# A minibinder against a Burkholderiaceae single-stranded DNA-binding protein

A histidine perched on a loop stands out at this site, whose other residues all lie in strands. The target is a single-stranded DNA-binding protein from Burkholderiaceae, possibly just one domain of it, and the binder is a helical miniprotein of 83 residues.

Target sequence: MPNRIEITGNLGGAPTSRHVDTANGRRQVTQFSVMADDYRRLPNGELEQVGGFWTRVSVWEPQAERVARLLSKGARVHVVGTMRLNIWEDEHNEKQTGIDITADSVFLHLGRVDSVTYRRREDDAGAGAPPATHAPAHFEPQTDDL

Starting binder sequence: SRYKKARALFETILNKIIKEEKASKETLKLLKEVVKKYGVNQYQLVMFINEALAKAKTRKQKKALWEGFEAALEKIRELEKQQ

Modelled complex:
Amino acid sequence: MPNRIEITGNLGGAPTSRHVDTANGRRQVTQFSVMADDYRRLPNGELEQVGGFWTRVSVWEPQAERVARLLSKGARVHVVGTMRLNIWEDEHNEKQTGIDITADSVFLHLGRVDSVTYRRREDDAGAGAPPATHAPAHFEPQTDDL
Amino acid sequence: SRYKKARALFETILNKIIKEEKASKETLKLLKEVVKKYGVNQYQLVMFINEALAKAKTRKQKKALWEGFEAALEKIRELEKQQ
Repeated sequence: MPNRIEITGNLGGAPTSRHVDTANGRRQVTQFSVMADDYRRLPNGELEQVGGFWTRVSVWEPQAERVARLLSKGARVHVVGTMRLNIWEDEHNEKQTGIDITADSVFLHLGRVDSVTYRRREDDAGAGAPPATHAPAHFEPQTDDL
Repeated sequence: SRYKKARALFETILNKIIKEEKASKETLKLLKEVVKKYGVNQYQLVMFINEALAKAKTRKQKKALWEGFEAALEKIRELEKQQ
């Protein structure tokens, strides 16, 4: 796959989301910028530092809504996907170039996370109330899990 | 490595474009030759050109760098079609 890329970096601003017409109907896409600061394997097999330039990441449904809701400026992510060169004009009519990534996966880096709350599953409707705040009190580690 | 040689040659040529505030036909040909000889791809080109644009101070310098970028990109796409 000649244009595969993996990057790690921080979002430059809040994601933006829209619906667009595609061959498969109207679909949601969410876009955000990441300042890449990690090494990635090139098609020729060499590792290169990819930091020092902005990438624009596009995430399609089903992940698009969650990315738009859960990520914010400064969030740190790891992105895996397919890259493409892009050229555009900024708000000052200056030409810019960068790498666009259509994401297969977006992973949140936990180093900037204060707390996590998991959403309730619909099939658990009779189980009782979810935990009230952050880490659930009933979570127990596995004894032979390590 | 091939990458390191390509990067060094691009830096040299793009710095010349900045200094002269123009991209001569000879300089554009040289960029295309480096692309072909070292297999420069679109990702590397984006990295090389952004390094040069960060050094550029005038609109004239940036315009000349963009002419170099377009010539190199044209060559990359030409070579990709031959696959």

Every effect comes from comparing predicted interfaces, so structures and outcomes alike are computed, not measured. Each mutant is built on and judged against the incumbent, the best design up to that point. All changes are made in the binder.

## 1. L53R

With L53R, affinity for the target will probably increase. Binder Leu53, on helix 3, has no consistent partner, whereas arginine hydrogen-bonds to target Gln96 and the backbone of target Lys95. The binder shifts position, and its Glu70 gives up a salt bridge to that lysine. A long hydrogen-bond donor beside this polar strand seems to be worth the trade, and the mutant becomes the incumbent.

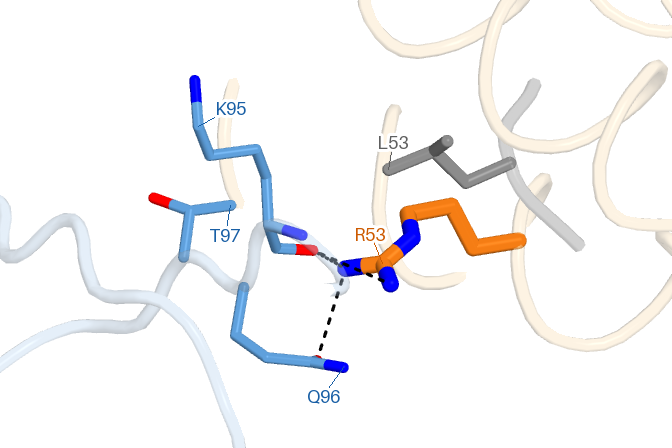
L53R, with the old side chain in gray, the new one in orange and target Lys95, Gln96 and Thr97 in blue. Dashes in these pictures mark polar contacts in a single prediction; a bond that most other predictions lack is treated as absent in the text.

## 2. Y43L

Consider Y43L, which is predicted to improve binding. On helix 3, binder Tyr43 lies against target Ile5, Phe53, Met83 and Ile99. Leucine keeps all of these but Ile5, while binder Arg53 gains a salt bridge to target Glu94. A smaller, wholly nonpolar side chain may let the helix settle better on this hydrophobic patch. Y43L is carried forward alongside L53R.

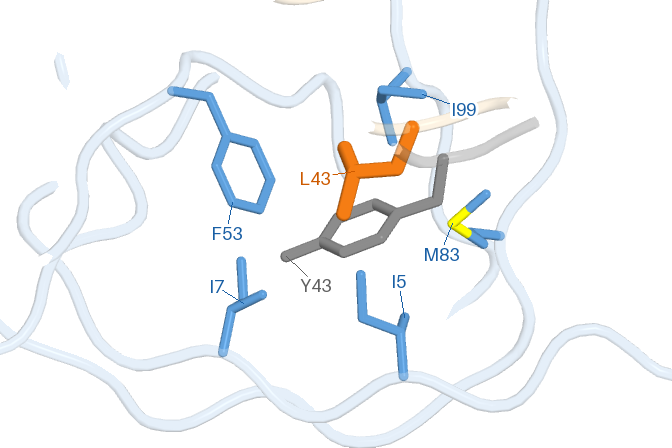
Y43L among target Ile5, Ile7, Phe53, Met83 and Ile99.

## 3. Q42R

In the Q42R mutant, the binder's modelled hold on the target is about the same. Glutamine and arginine both rest against target Leu85 from helix 3, and the added charge finds no partner, which may be why it matters little. The incumbent keeps Gln42.

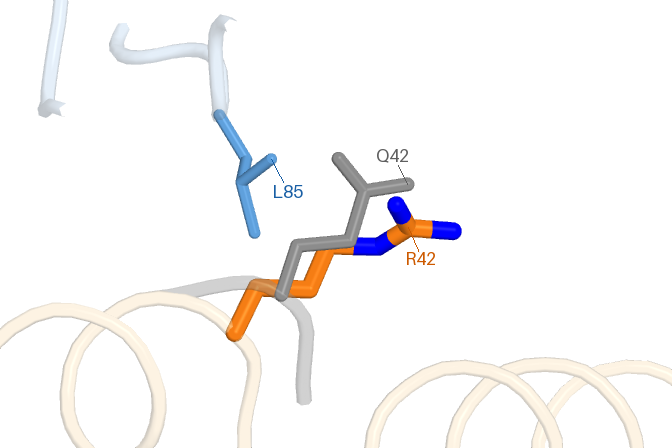
Q42R beside target Leu85.

## 4. Q42E and W66F

The mutant carrying Q42E and W66F is expected to lose affinity. Binder Glu42 still meets target Leu85. On helix 4, binder Trp66 covers target Ile87, Lys95, Gln96 and Thr97, but phenylalanine reaches only Ile87 and Lys95. The smaller ring is a plausible cause, although neither change is tested alone. Both are dropped.

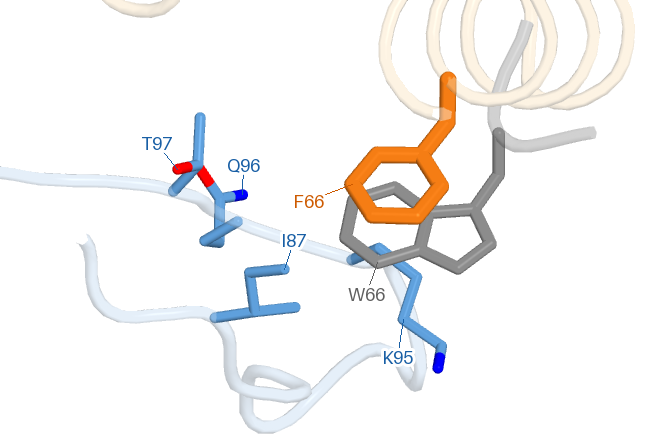
W66F with target Ile87, Lys95, Gln96 and Thr97.

## 5. M47W

In the event of M47W, affinity will probably decrease. Binder Met47, on helix 3, leans on target Phe53, and tryptophan does likewise. However, binder Arg53 loses its hydrogen bond to the backbone of target Lys95, suggesting that the bulky ring disturbs the seating of the helix without finding a new partner. Methionine stays.

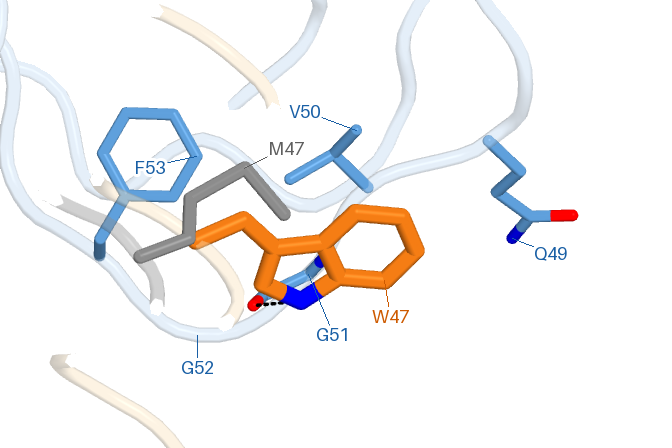
M47W near target Gln49, Val50, Gly51, Gly52 and Phe53.

## 6. N50T

Consider N50T, which worsens computed binding. Binder Asn50, on helix 3, hydrogen-bonds to the backbone of target Thr97. Threonine makes no lasting contact, and the bond from binder Arg53 to the backbone of target Lys95 also goes. Though polar, threonine is probably too short to reach the strand. The change is discarded.

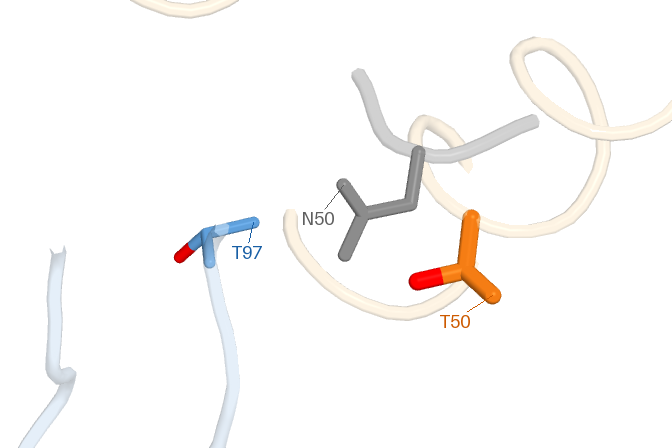
N50T opposite target Thr97.

## 7. W66R

In the W66R mutant, the binder's predicted hold is far weaker. Binder Trp66 spreads over target Ile87 and the stretch from Lys95 to Thr97. With arginine, the binder cannot be placed reliably, so there are no new contacts to read. A flexible, charged chain presumably cannot stand in for the broad ring, and the incumbent stands.

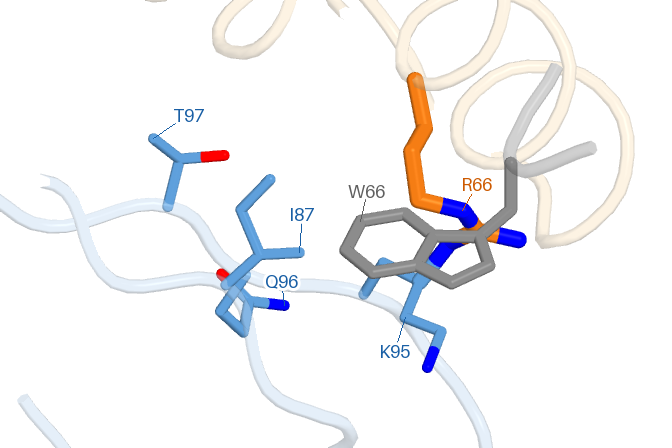
W66R alongside target Ile87, Lys95, Gln96 and Thr97.

## 8. R53P and K62G

The mutant combining R53P and K62G is expected to lose a great deal of affinity. In the incumbent, Arg53 and helix 4's Lys62 both form salt bridges with target Glu94, and the arginine also bonds to the backbone of target Lys95. The mutant gives no trustworthy complex. Both charges vanish, and proline and glycine each tend to destabilize helices, so the blame cannot be divided. Neither is kept.

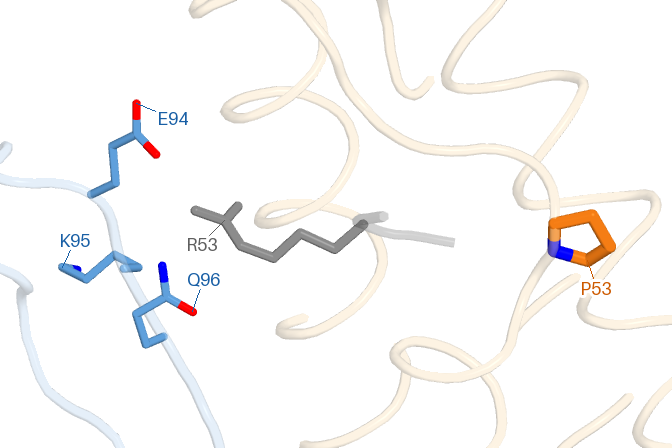
R53P overlaid on the incumbent's pose, with target Glu94, Lys95 and Gln96.

## 9. K62L

With K62L, predicted affinity falls sharply. Binder Lys62 pairs with target Glu94, while leucine has no stable contact. The binder also moves, and its Leu43 parts from target Met83. Since leucine suits a helix well, the missing charge pair is the likelier explanation. The incumbent is unchanged.

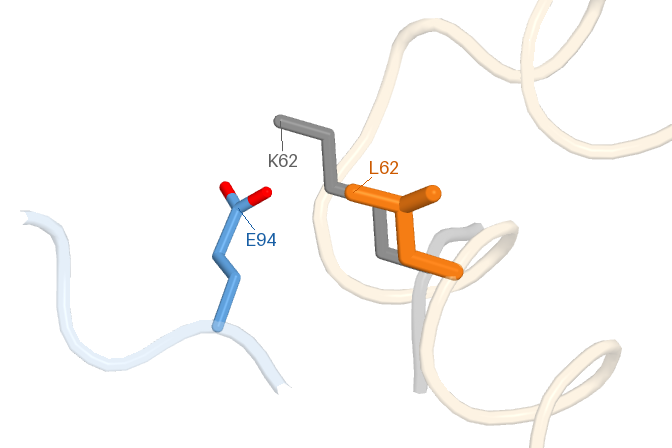
K62L facing target Glu94.

## 10. R77E

Consider R77E, which leaves modelled binding roughly where it is. Neither side chain at this helix 4 position engages the target consistently, which likely explains why reversing the charge is tolerated. Binder Leu73 slips off target Leu85 at no evident cost. The change is not adopted.

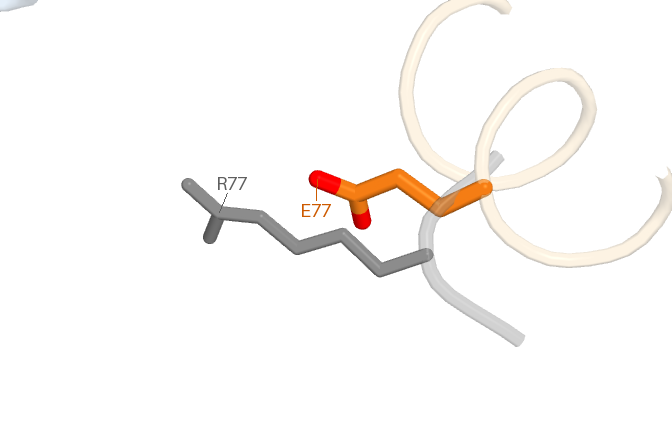
R77E, with no target residue near enough to draw.

## 11. L43F

In the L43F mutant, the computed hold on the target is weaker. Binder Leu43 fits against target Phe53, Met83 and Ile99. Phenylalanine keeps the latter pair but exchanges Phe53 for target Asn3 and Arg84, and binder Leu73 leaves target Leu85. Together with the earlier tyrosine, this suggests that a rigid ring fits the patch less well than leucine, which remains.

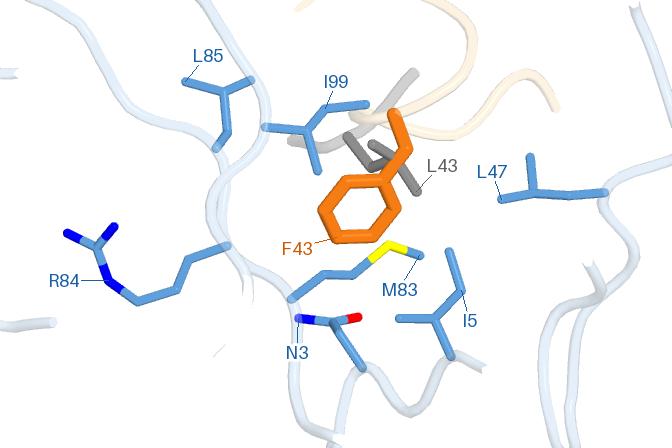
L43F amid target Asn3, Ile5, Leu47, Met83, Arg84, Leu85 and Ile99.

## 12. L43W and W66H

The mutant with L43W and W66H is predicted to lose much of its affinity. Binder Leu43 normally occupies the patch around target Met83, and binder Trp66 the surface around target Ile87, but no dependable arrangement emerges here. Crowding at the first position and a small polar ring at the second could each contribute. Both changes are set aside.

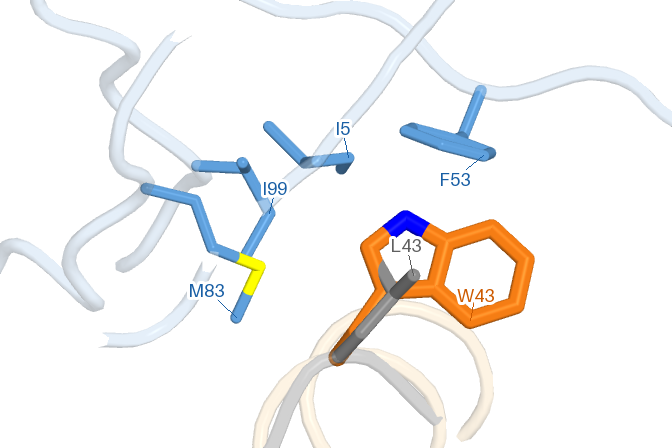
L43W superimposed on the incumbent's pose, with target Ile5, Phe53, Met83 and Ile99.

## 13. W66K

In the event of W66K, affinity will probably drop steeply. The tryptophan's broad contact with target Ile87, Lys95, Gln96 and Thr97 gives way to a complex too uncertain to interpret. As with arginine, the loss of a flat surface is the likely problem, perhaps compounded by positive charge near target Lys95. The binder retains Trp66.

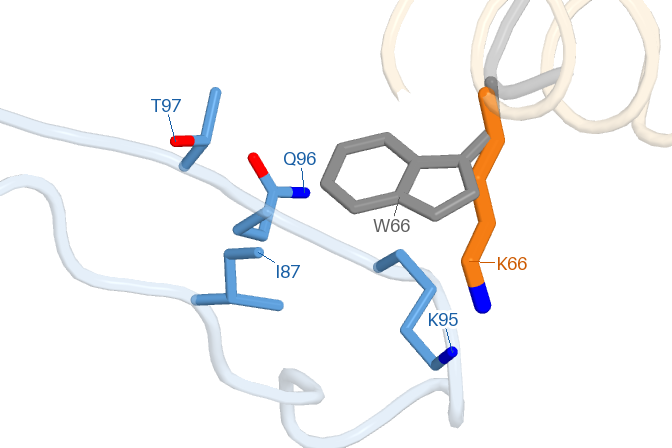
W66K laid over the incumbent's pose, with target Ile87, Lys95, Gln96 and Thr97.

## 14. Q42M

Consider Q42M, which is expected to worsen binding. Methionine touches target Leu85 just as glutamine does, but binder Val46, a helical turn away, loses contact with that leucine. The greasier side chain may therefore displace its neighbour instead of adding to the interface. Glutamine stays in the incumbent.

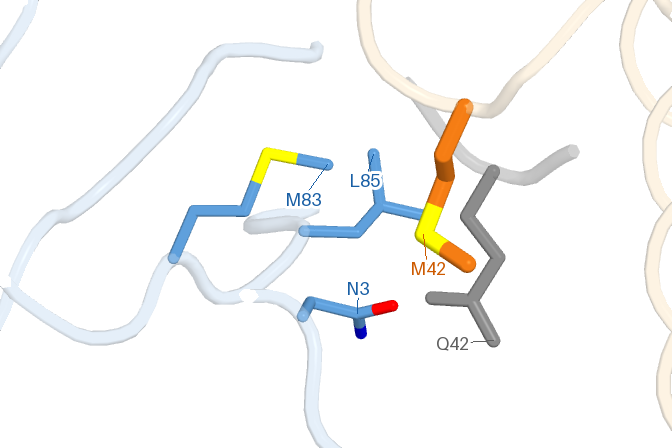
Q42M near target Asn3, Met83 and Leu85.

## 15. Q44R and K62R

In the mutant bearing Q44R and K62R, the predicted hold is stronger. Binder Gln44, on helix 3, has no regular partner, whereas arginine forms a salt bridge with target Asp38. Binder Arg62 preserves the lysine's bridge to target Glu94, while binder Arg53 loses its bond to the backbone of target Lys95. The new charge pair is an appealing explanation, but neither change is isolated. Both enter the incumbent.

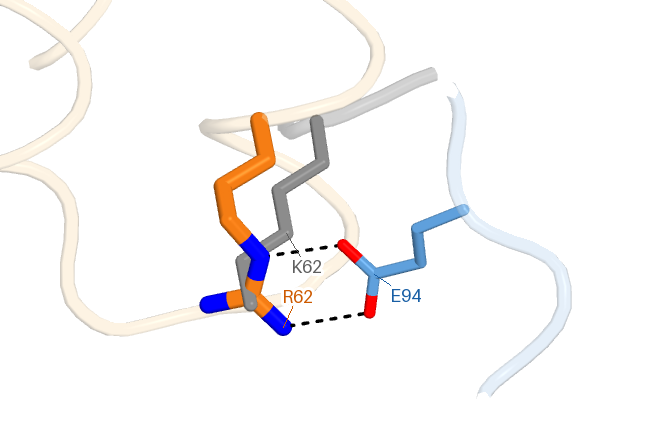
K62R beside target Glu94.

## 16. L43K

The L43K mutant is predicted to lose affinity. Lysine keeps leucine's contact with target Phe53 and forms a salt bridge to target Asp38, but abandons target Met83 and Ile99. The bridge apparently does not repay the lost hydrophobic packing, so leucine is retained.

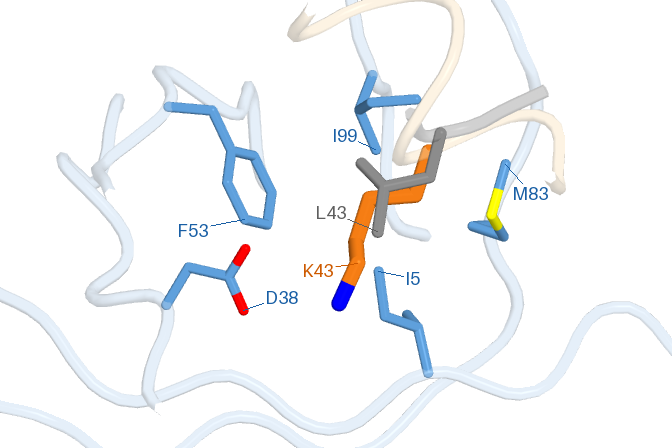
L43K with target Ile5, Asp38, Phe53, Met83 and Ile99.

## 17. R59Y

With R59Y, computed affinity more or less stays put. From helix 4, binder Arg59 hydrogen-bonds to the backbone of target His92, the loop histidine, and lies against target Glu94 in a salt bridge. Tyrosine keeps only the packing against Glu94. The contacts do not explain why losing the polar bonds costs so little. Arginine remains.

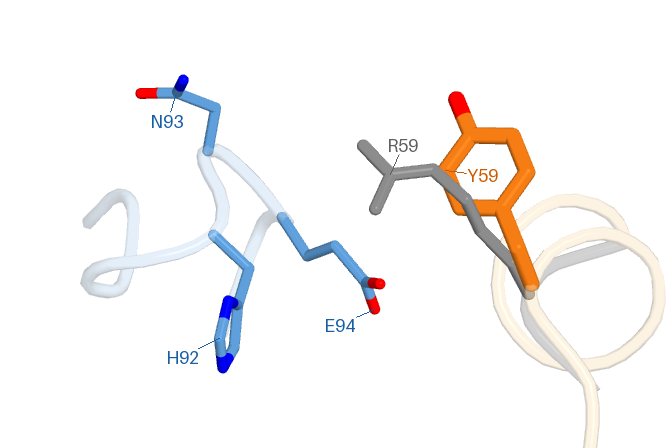
R59Y by target His92, Asn93 and Glu94.

## 18. V46M

Consider V46M, which greatly worsens predicted binding. Binder Val46, on helix 3, nestles against target Leu85, Thr97, Gly98 and Ile99. Methionine keeps these and adds target Phe53, yet binder Arg53 loses its salt bridge to target Glu94. The longer side chain may prop the helix away from the strand, though the contacts hardly account for so large a loss. Valine stays.

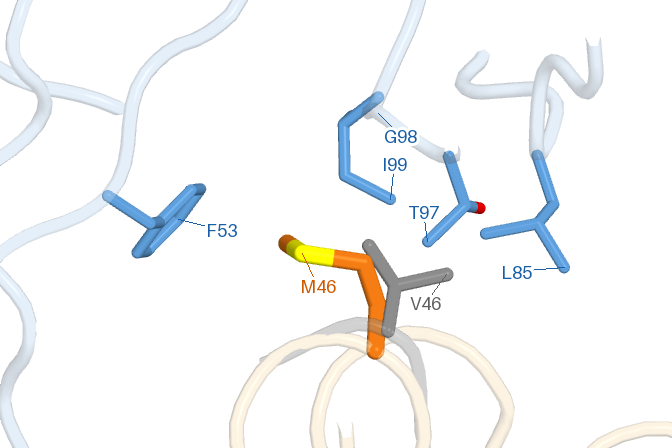
V46M against target Phe53, Leu85, Thr97, Gly98 and Ile99.

## 19. Q42M and R59E

The mutant pairing Q42M with R59E is expected to lose affinity. Binder Met42 only grazes target Leu85, and binder Val46 again loses that contact. Binder Glu59 gives up arginine's bonds to target His92 and Glu94 and sets a negative charge near the latter. Repulsion may contribute, but Q42M is already unfavorable alone in an earlier incumbent, so the share due to R59E is unknown. Neither is carried forward.

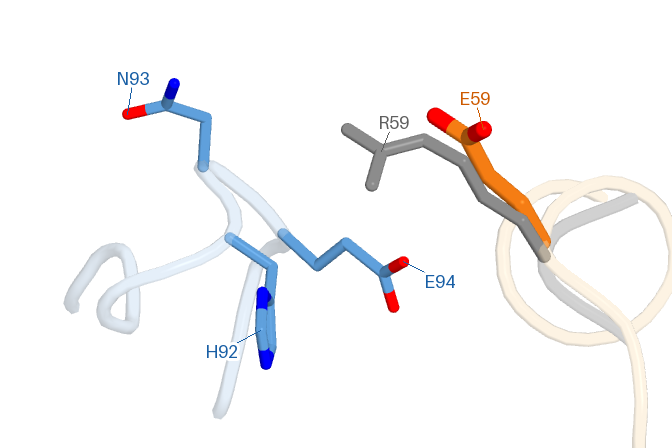
R59E near target His92, Asn93 and Glu94.

## The resulting design

The best design overall is mutant 15, which carries Y43L, Q44R, L53R and K62R. It is predicted to bind far better than the start, and its interface is modelled with confidence.

Final binder sequence: SRYKKARALFETILNKIIKEEKASKETLKLLKEVVKKYGVNQLRLVMFINEARAKAKTRKQRKALWEGFEAALEKIRELEKQQ

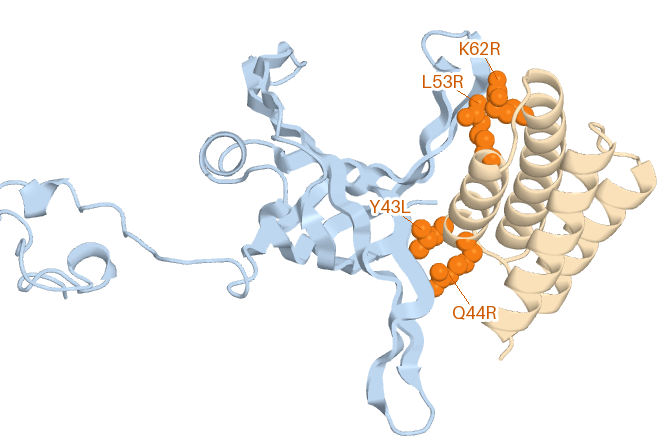
The whole final complex, with the target in pale blue, the binder in pale orange and side chains that differ from the start as orange spheres.

## What this target wants from a binder

The predictions favor a closely fitted hydrophobic core on binder helices 3 and 4. At position 43 they prefer leucine to aromatic rings or lysine, facing target Phe53, Met83 and Ile99. Position 46 does better with compact valine, position 47 with methionine than tryptophan, and position 66 with a broad tryptophan over target Ile87 and Lys95 to Thr97. Binder Phe69 adjoins this core, and helix 1's Tyr3 and Arg7 meet target Val50, but these positions are untested.

Around the core, the models favor polar side chains with enough reach: binder Asn50 to the backbone of target Thr97, and positive residues at binder positions 53 and 62 toward target Glu94. Binder Arg44, opposite target Asp38, is supported only in combination with K62R. There is some latitude at binder positions 42, 59 and 77, which accept arginine, tyrosine and glutamate respectively.

The predictions argue against extra bulk at binder positions 43, 46 and 47, methionine at 42, threonine at 50, a positive residue at 66 and removal of the charge at 62. More tentatively, they discourage helix breakers at the interface and acidic residues near target Glu94.